Binder substitutions against bacterial NADH dehydrogenase subunit E

The target is bacterial NADH dehydrogenase subunit E.

Target sequence: MVELCVCIGSSCHIKGSFGVIQAFKQHIEEKSLQDKINFKSSFCMKQCSNAGVAVSVDNVIHQVSPDKAGEFFTAQVMPKV

Starting binder sequence: PNFNSNMSKREFKRIARRFRRTARRLKRRARKHPEIVAKIDDVLDIIHFIERELKKPFVSQKEKEYIAFLFGGIYKQLNRLEAEIAAAN

Here is the predicted structure of the unmutated complex.
């Protein structure tokens, strides 16, 4: 089961964590991945930078912009499903 | 506990108020630990965002789903912070 976690702290919220979450949720639903992905929110990722929203995939932290959340999901999440 | 996006706006308000009271209580217990206080303030910022959204005359189903997702993270973080305070005091 893949652990997919999106940072919801104040900094990431301002950077657009809502958009990242909606994109990931849509991909999970469209591909029926509810049983393969543990999709969660978190505060403590310590990777708050200007690069994007902090996202963890199996405890590996990435910076994801809302505009590219779908591309990220395909490139970094789908291979692990 | 799982937070359900089908809950009423009133139920969401009650949950947010309970989280705010819990976070404020933890902040008082952690007052000698600035790093922990900063983490609690980060949680409070998100709770205040939720409370502002719930004051609007209409809250969409997508917004309720988002708020329910946020409540899950808030719940886990407050439990972690409570344990962190207990270990530090």
């Amino acid at each position: 089961m893949v652990e997919l976690c999106v940072c919801i702290g104040s900094s990431c919220h301002i950077k657009g964590s809502f958009g990242v979450i909606q994109a990931f949720k849509q991909h999970i639903e469209e591909k029926s991945l509810q049983d393969k992905i543990n999709f969660k929110s978190s505060f403590c990722m310590k990777q708050c930078s200007n690069a994007g929203v902090a996202v963890s995939v199996d405890n590996v932290i990435h910076q994801v912009s809302p505009d590219k959340a779908g591309e990220f999901f395909t490139a970094q999440v789908m291979p692990k499903v | 506990p799982n937070f359900n996006s089908n809950m009423s706006k009133r139920e969401f308000k009650r949950i947010a108020r309970r989280f705010r009271r819990t976070a404020r209580r933890l902040k008082r217990r952690a007052r000698k630990h600035p790093e922990i206080v900063a983490k609690i303030d980060d949680v409070l910022d998100i709770i205040h965002f939720i409370e502002r959204e719930l004051k609007k005359p209409f809250v969409s189903q997508k917004e309720k789903e988002y708020i329910a997702f946020l409540f899950g993270g808030i719940y886990k973080q407050l439990n972690r912070l409570e344990a962190e305070i207990a270990a530090a005091n």

All structures and binding outcomes here are computed predictions, not measurements.

Round 1. What is the expected affinity change on substituting the binder's phenylalanine 69 to tyrosine?

Prediction: A decrease. Phe69, in helix 3, rests against target Ile21, Phe39, Lys40 and Ser41. Tyrosine keeps these contacts, reaches target Ile8 and adds hydrogen bonds to the target backbone, while binder Asp45 loses its bond to target Ser10. Accommodating the hydroxyl may cost more than the new bonds repay. The starting binder remains the best design so far.

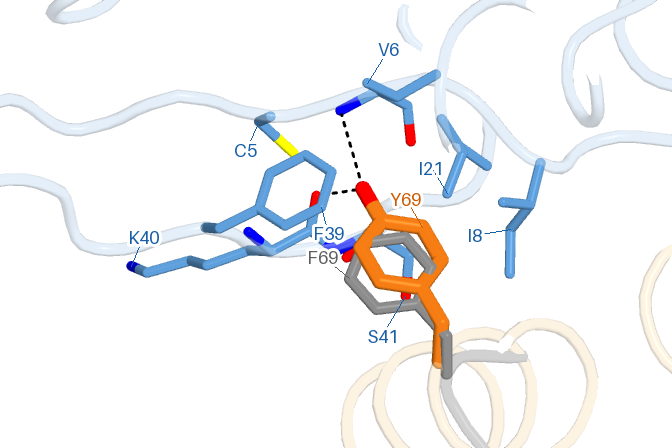
Phenylalanine 69 to tyrosine beside target Ile21, Phe39, Lys40 and Ser41, with the old side chain gray, the new one orange and target residues blue. Each close-up shows one of several predicted models, with close polar atoms joined by dashes; the discussion ignores those that don't recur across predictions.

Round 2. Does phenylalanine 49 to tryptophan weaken or strengthen binding to the target?

Prediction: Neither; it holds steady. Either ring lies against target His13 from helix 2. Tryptophan adds a hydrogen bond to that histidine, but binder Asp45 loses its bond to target Ser10, so the changes may offset each other. Phe49 stays.

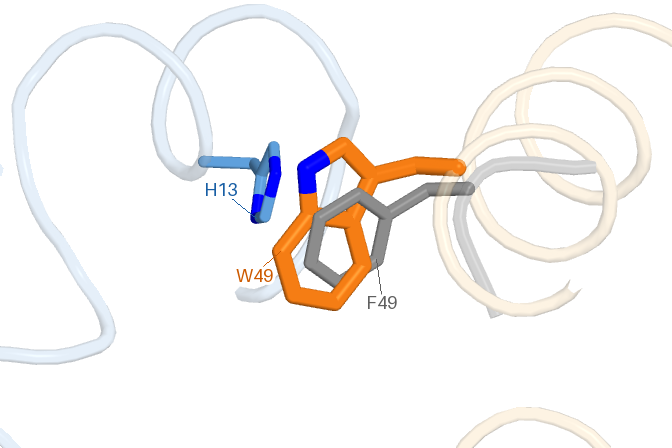
Phenylalanine 49 to tryptophan beside target His13.

Round 3. Do lysine 76 to aspartate and glutamine 77 to arginine together favour or disfavour binding?

Prediction: They do neither. In helix 3, Asp76 removes a positive charge near target Lys40 but finds no lasting partner. Arg77 leans on target Phe43 as glutamine does. Easing the apparent repulsion brings no net benefit in this pair, and neither substitution is kept.

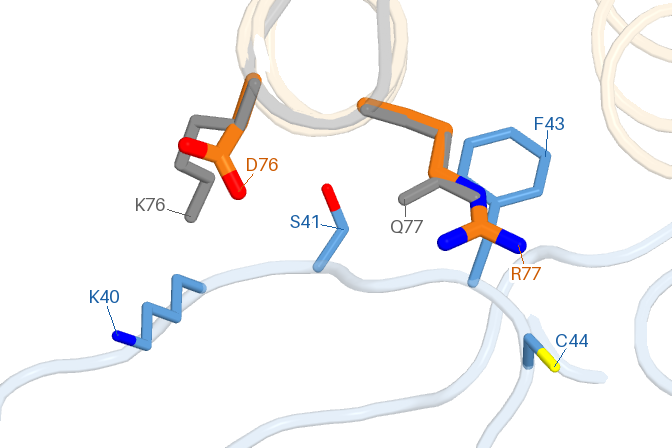
Lysine 76 to aspartate and glutamine 77 to arginine near target Lys40 and Phe43.

Round 4. Does glutamate 65 to lysine with phenylalanine 69 to tyrosine improve binding, or is the pair a liability?

Prediction: It is a major liability. Glu65, in helix 3, forms a salt bridge with target Lys25, and lysine would put like charges together there. That may compound the cost of Tyr69 alone, but the variant cannot be placed reliably on the target, so its contacts are unknown.

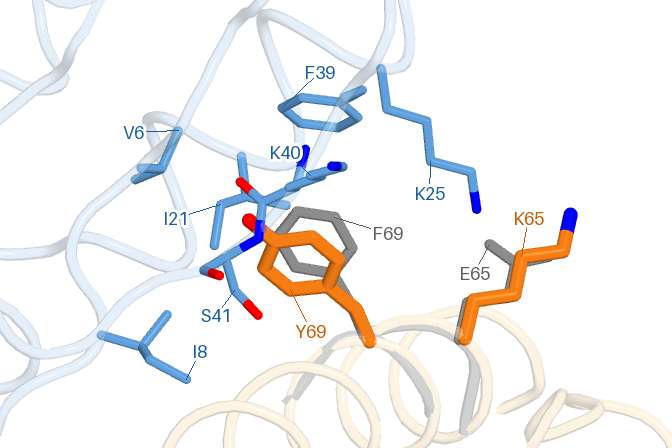
Glutamate 65 to lysine and phenylalanine 69 to tyrosine, laid onto the earlier pose near target Ile21, Lys25 and Phe39.

Round 5. Would aspartate 42 to tryptophan be a gain or a loss for binding?

Prediction: A large loss. Asp42, in helix 2, fits against target Gly9 and Phe43 and hydrogen-bonds to both the backbone and side chain of target Ser10. No dependable bound arrangement emerges for the variant. A bulky indole probably neither fits this spot nor replaces the carboxylate's bonds.

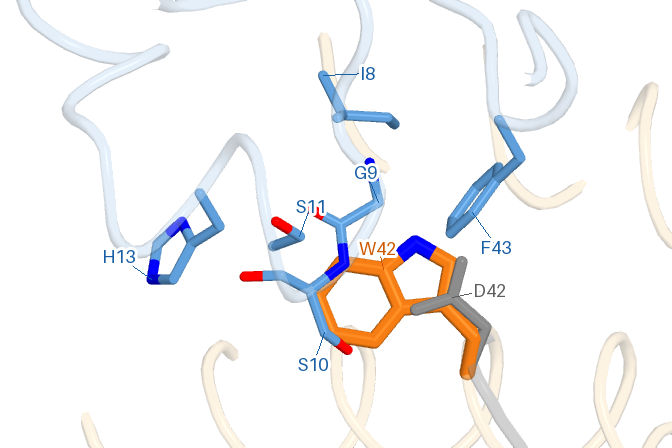
Aspartate 42 to tryptophan, laid onto the earlier pose near target Gly9, Ser10 and Phe43.

Round 6. Where does glutamate 65 to glutamine with glycine 73 to tyrosine land relative to the best design so far?

Prediction: Far below it. Gly73 brings helix 3 close enough for a backbone hydrogen bond to target Ser41, and a tyrosine ring could obstruct that approach. Gln65 also gives up the charge that pairs with target Lys25. The modelled complex is too uncertain to read, and neither substitution can be blamed alone.

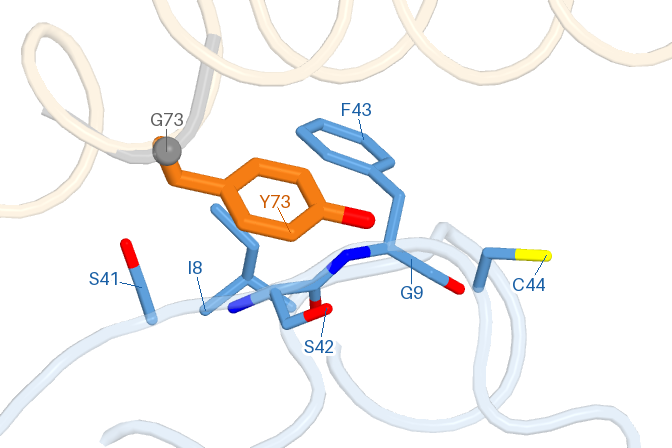
Glycine 73 to tyrosine, laid onto the earlier pose near target Ile8, Ser41 and Phe43.

Round 7. What is the expected affinity change for glutamate 65 to lysine with tyrosine 66 to asparagine?

Prediction: A decrease. Lys65 trades the salt bridge with target Lys25 for a backbone hydrogen bond. Its helix 3 neighbour Tyr66 bonds to target His13 and covers target Phe18 and Ile21; Asn66 keeps only Phe18 of these and bonds to target Gln22. Binder Phe49 and Leu70 also reach Phe18, apparently too little to replace the lost ring and charge pair.

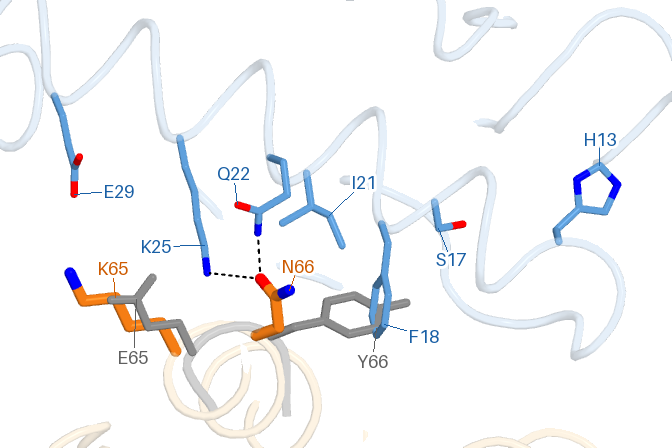
Glutamate 65 to lysine and tyrosine 66 to asparagine near target Phe18, Gln22 and Lys25.

Round 8. Do isoleucine 46 to phenylalanine and lysine 76 to glutamate weaken or strengthen binding?

Prediction: They weaken it. In helix 2, Phe46 meets the same target residues as isoleucine: Ile8, His13 and Phe43. Glu76 has no stable partner, and binder Asp45 loses its bond to target Ser10. The larger ring may crowd a space that isoleucine already fills, though it is not tested alone.

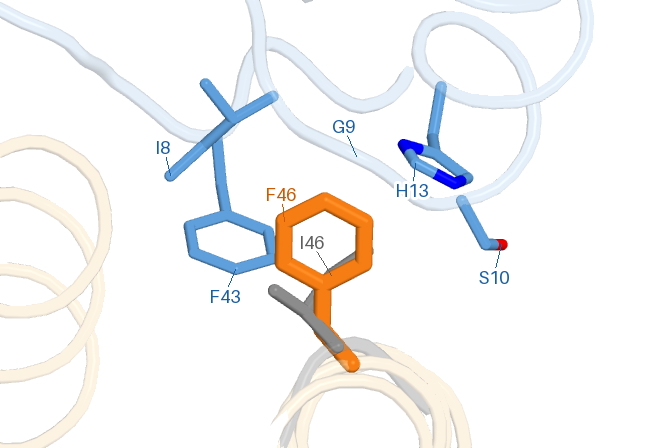
Isoleucine 46 to phenylalanine among target Ile8, His13 and Phe43.

Round 9. Does phenylalanine 69 to tryptophan favour or disfavour binding?

Prediction: It strongly disfavours binding. Tryptophan keeps phenylalanine's neighbours and adds target Ile8, but binder positions 69 and 73 both lose their backbone hydrogen bonds to target Ser41. The larger ring probably props helix 3 away from the target strand. Together with tyrosine's result, this suggests a size limit.

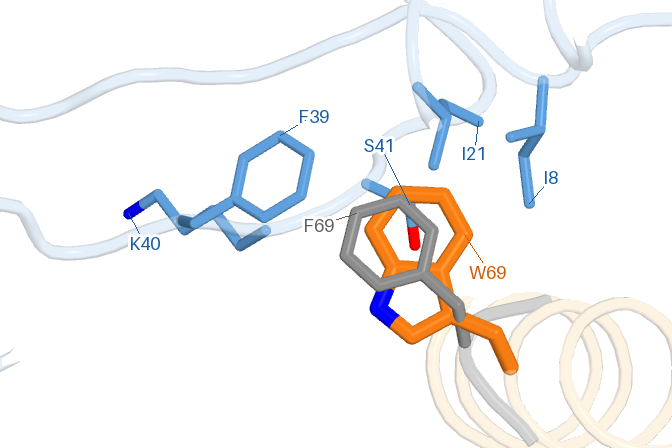
Phenylalanine 69 to tryptophan beside target Ile8, Ile21, Phe39 and Ser41.

Round 10. Does phenylalanine 49 to alanine with tyrosine 66 to tryptophan improve binding, or is the pair a liability?

Prediction: It is a liability. Ala49 no longer reaches target His13. Trp66 lies against target His13 and Phe18 but lacks tyrosine's hydrogen bond and its contact with target Ile21. Losses at either position could be responsible.

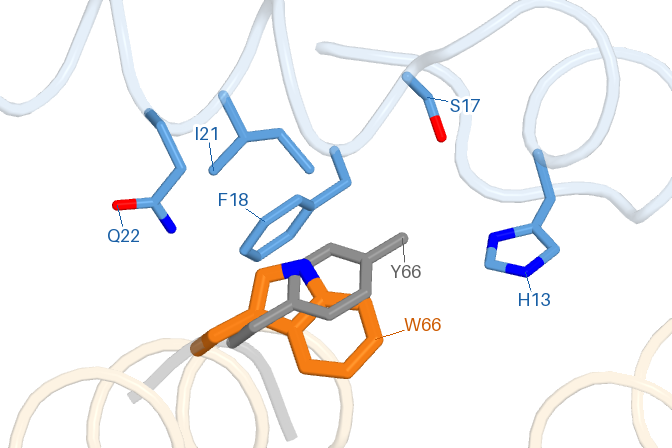
Tyrosine 66 to tryptophan beside target His13, Phe18 and Ile21.

Round 11. Would tyrosine 66 to phenylalanine with glutamine 77 to tryptophan be a gain or a loss for binding?

Prediction: A loss. Phe66 has no hydroxyl to bond with target His13, although it gains target Ile14, and Trp77 extends to target Met45. Elsewhere, binder Asp42 loses its hold on target Gly9 and Ser10. The binder seems to shift, gaining nonpolar contact at the expense of a polar anchor.

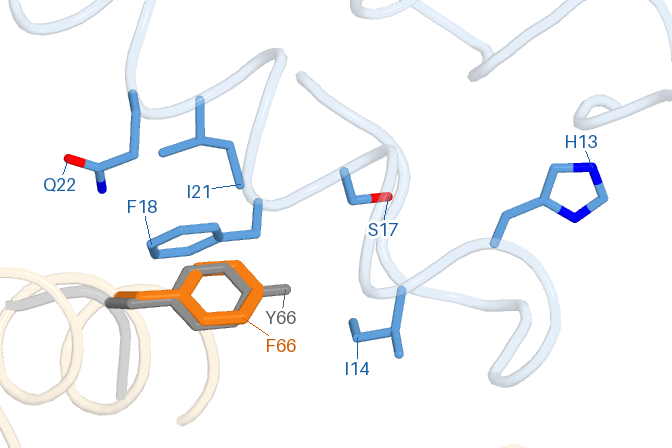
Tyrosine 66 to phenylalanine beside target His13, Ile14, Phe18 and Ile21.

Round 12. Where does aspartate 45 to threonine with glutamate 63 to methionine land relative to the best design so far?

Prediction: Above it. In helix 2, Thr45 rests against target Ser10 in place of aspartate's hydrogen bond. In helix 3, Met63 grazes target Phe18, whereas glutamate has no lasting contact. Binder Tyr66 also gains a bond to target Ser17. Uncharged side chains may suit these uncharged surfaces better. Both substitutions are carried forward.

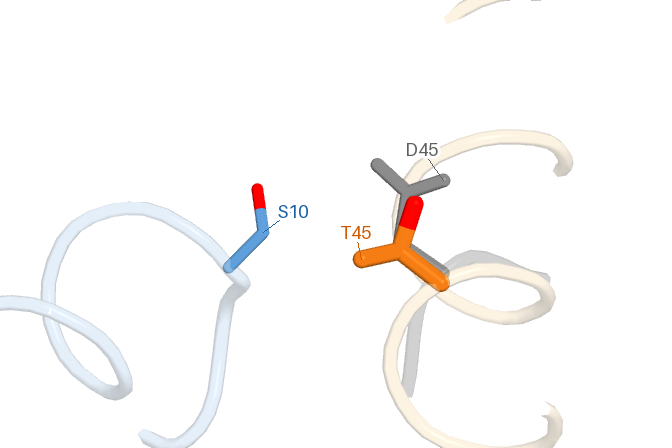
Aspartate 45 to threonine beside target Ser10.

Round 13. What is the expected affinity change for threonine 45 to aspartate with lysine 64 to arginine?

Prediction: None to speak of. The restored Asp45 only brushes target Ser10, and position 64 in helix 3 makes no consistent contact with either side chain. This hints that Met63 matters more than Thr45, although Arg64 clouds the comparison. Thr45 and Lys64 stay.

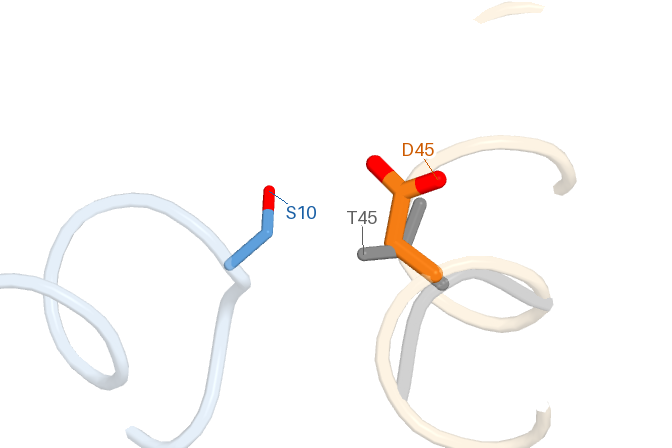
Threonine 45 to aspartate beside target Ser10.

Round 14. Do aspartate 42 to glutamate and isoleucine 74 to tyrosine weaken or strengthen binding?

Prediction: They weaken it greatly. Glu42 still bonds to the backbone of target Ser10, but not to its side chain. Tyr74, in helix 3, keeps target Phe43 and adds target Ile8, while binder Ile46 loses contact with Phe43. The longer acid may spoil the bonding geometry, the ring may displace Ile46, or both.

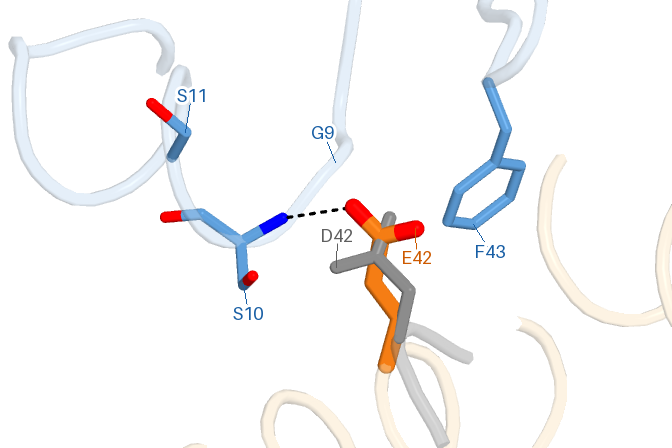
Aspartate 42 to glutamate beside target Gly9, Ser10 and Phe43.

Round 15. Does leucine 70 to methionine favour or disfavour binding?

Prediction: It favours binding. Both side chains meet target Ile8 from helix 3. Elsewhere, binder Ile46 gains target Gly9 and binder Lys62 gains target Gln22, although binder Lys76 comes near the like charge of target Lys40. Removing leucine's branch may let the helices settle more closely. Met70 is carried forward.

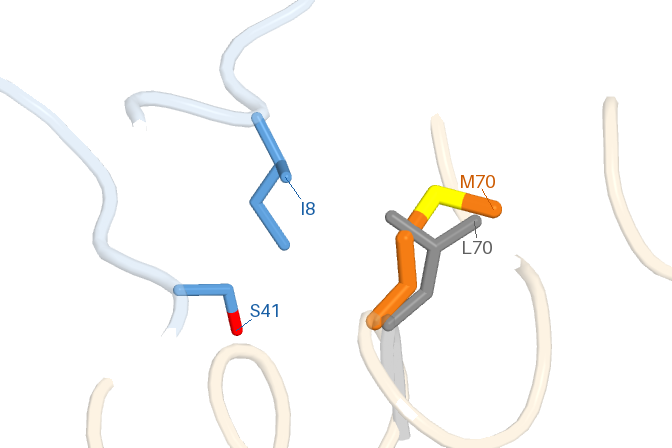
Leucine 70 to methionine beside target Ile8 and Ser41.

Round 16. Does phenylalanine 49 to methionine with lysine 76 to methionine improve binding, or is the pair a liability?

Prediction: Neither; it is neutral. Met49 preserves contact with target His13, and Met76 removes the charge near target Lys40. Binder Glu65 regains its salt bridge with target Lys25, but binder Asp42 and Lys62 slip from target Phe43 and Gln22, respectively. These changes may cancel, and neither substitution is kept.

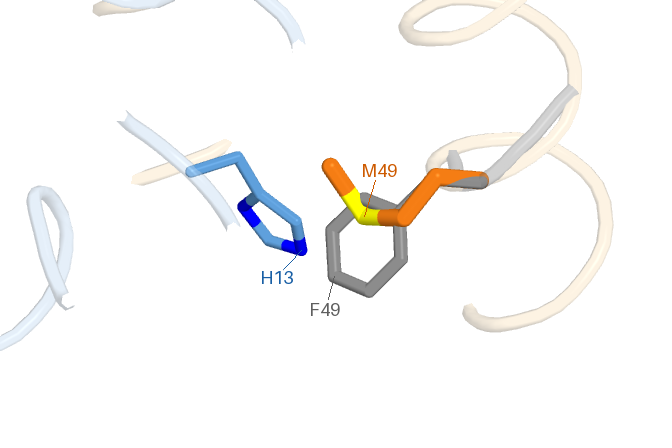
Phenylalanine 49 to methionine beside target His13.

Round 17. Would methionine 70 to alanine with lysine 76 to aspartate be a gain or a loss for binding?

Prediction: A gain. Ala70 only skims target Ile8 and Ser41, while Asp76 ends the repulsion with target Lys40 without pairing with it. Binder Met63 settles onto target Phe18, but binder Tyr66 loses target His13 and binder Glu65 nears the like charge of target Glu29. These mixed changes do not clearly explain the result; less bulk and less positive charge may both help. Both substitutions are carried forward.

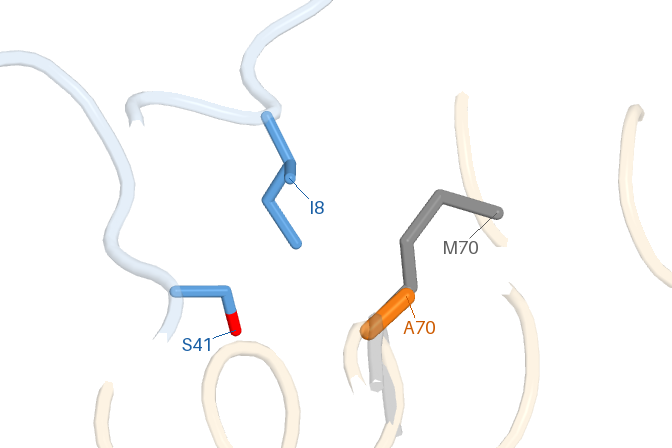
Methionine 70 to alanine beside target Ile8 and Ser41.

Round 18. Where does phenylalanine 69 to isoleucine with glutamine 77 to aspartate land relative to the best design so far?

Prediction: On par. Ile69 loses target Lys40 but keeps target Ile21, Phe39 and Ser41, including the backbone hydrogen bond. Asp77 still meets target Phe43, and binder Ile46 loses target Ser10. An aromatic ring seems dispensable at position 69 in this setting. Neither substitution is kept.

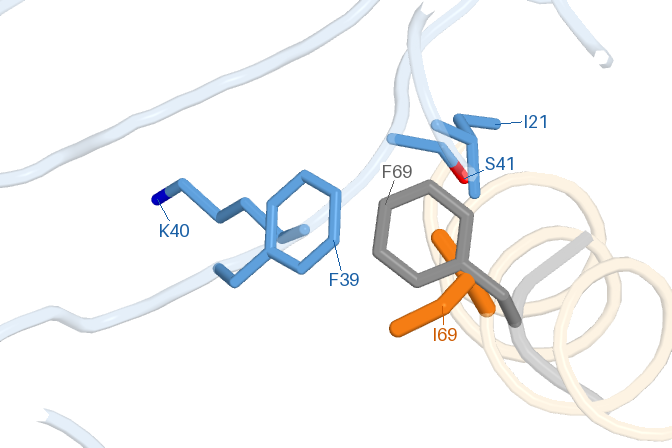
Phenylalanine 69 to isoleucine beside target Ile21, Phe39, Lys40 and Ser41.

The best design overall comes from round 17 and is predicted to bind far better than the start, with a confidently modelled interface. It carries aspartate 45 to threonine, glutamate 63 to methionine, leucine 70 to alanine and lysine 76 to aspartate.

Final binder sequence: PNFNSNMSKREFKRIARRFRRTARRLKRRARKHPEIVAKIDDVLTIIHFIERELKKPFVSQKMKEYIAFAFGGIYDQLNRLEAEIAAAN

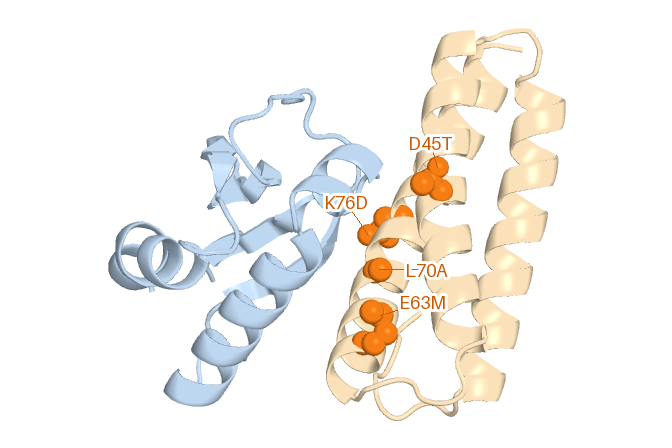
The whole final complex, with the target pale blue, the binder pale orange and side chains that differ from the start as orange spheres.

The predictions favour a binder whose helices 2 and 3 lie close against this target. On helix 2, that means aspartate at 42 to bond with target Ser10, isoleucine at 46 among target Ile8, His13 and Phe43, and a side chain at 49 long enough to reach His13. On helix 3, it means tyrosine at 66 against target Phe18 and Ile21, a nonpolar residue no larger than phenylalanine at 69, glycine at 73 beside target Ser41, and isoleucine at 74 on target Phe43.

Methionine is favoured over leucine at binder position 70. Ala70 with Asp76, and Thr45 with Met63, are supported only as pairs. The predictions argue against extra bulk at binder positions 42 and 69 and, on the evidence of paired substitutions, against larger residues at 46, 73 and 74 or lysine at 65. Added contact appears to be a poor trade when it costs the hydrogen bonds from binder Asp42 to target Ser10, or from the helix 3 backbone to target Ser41.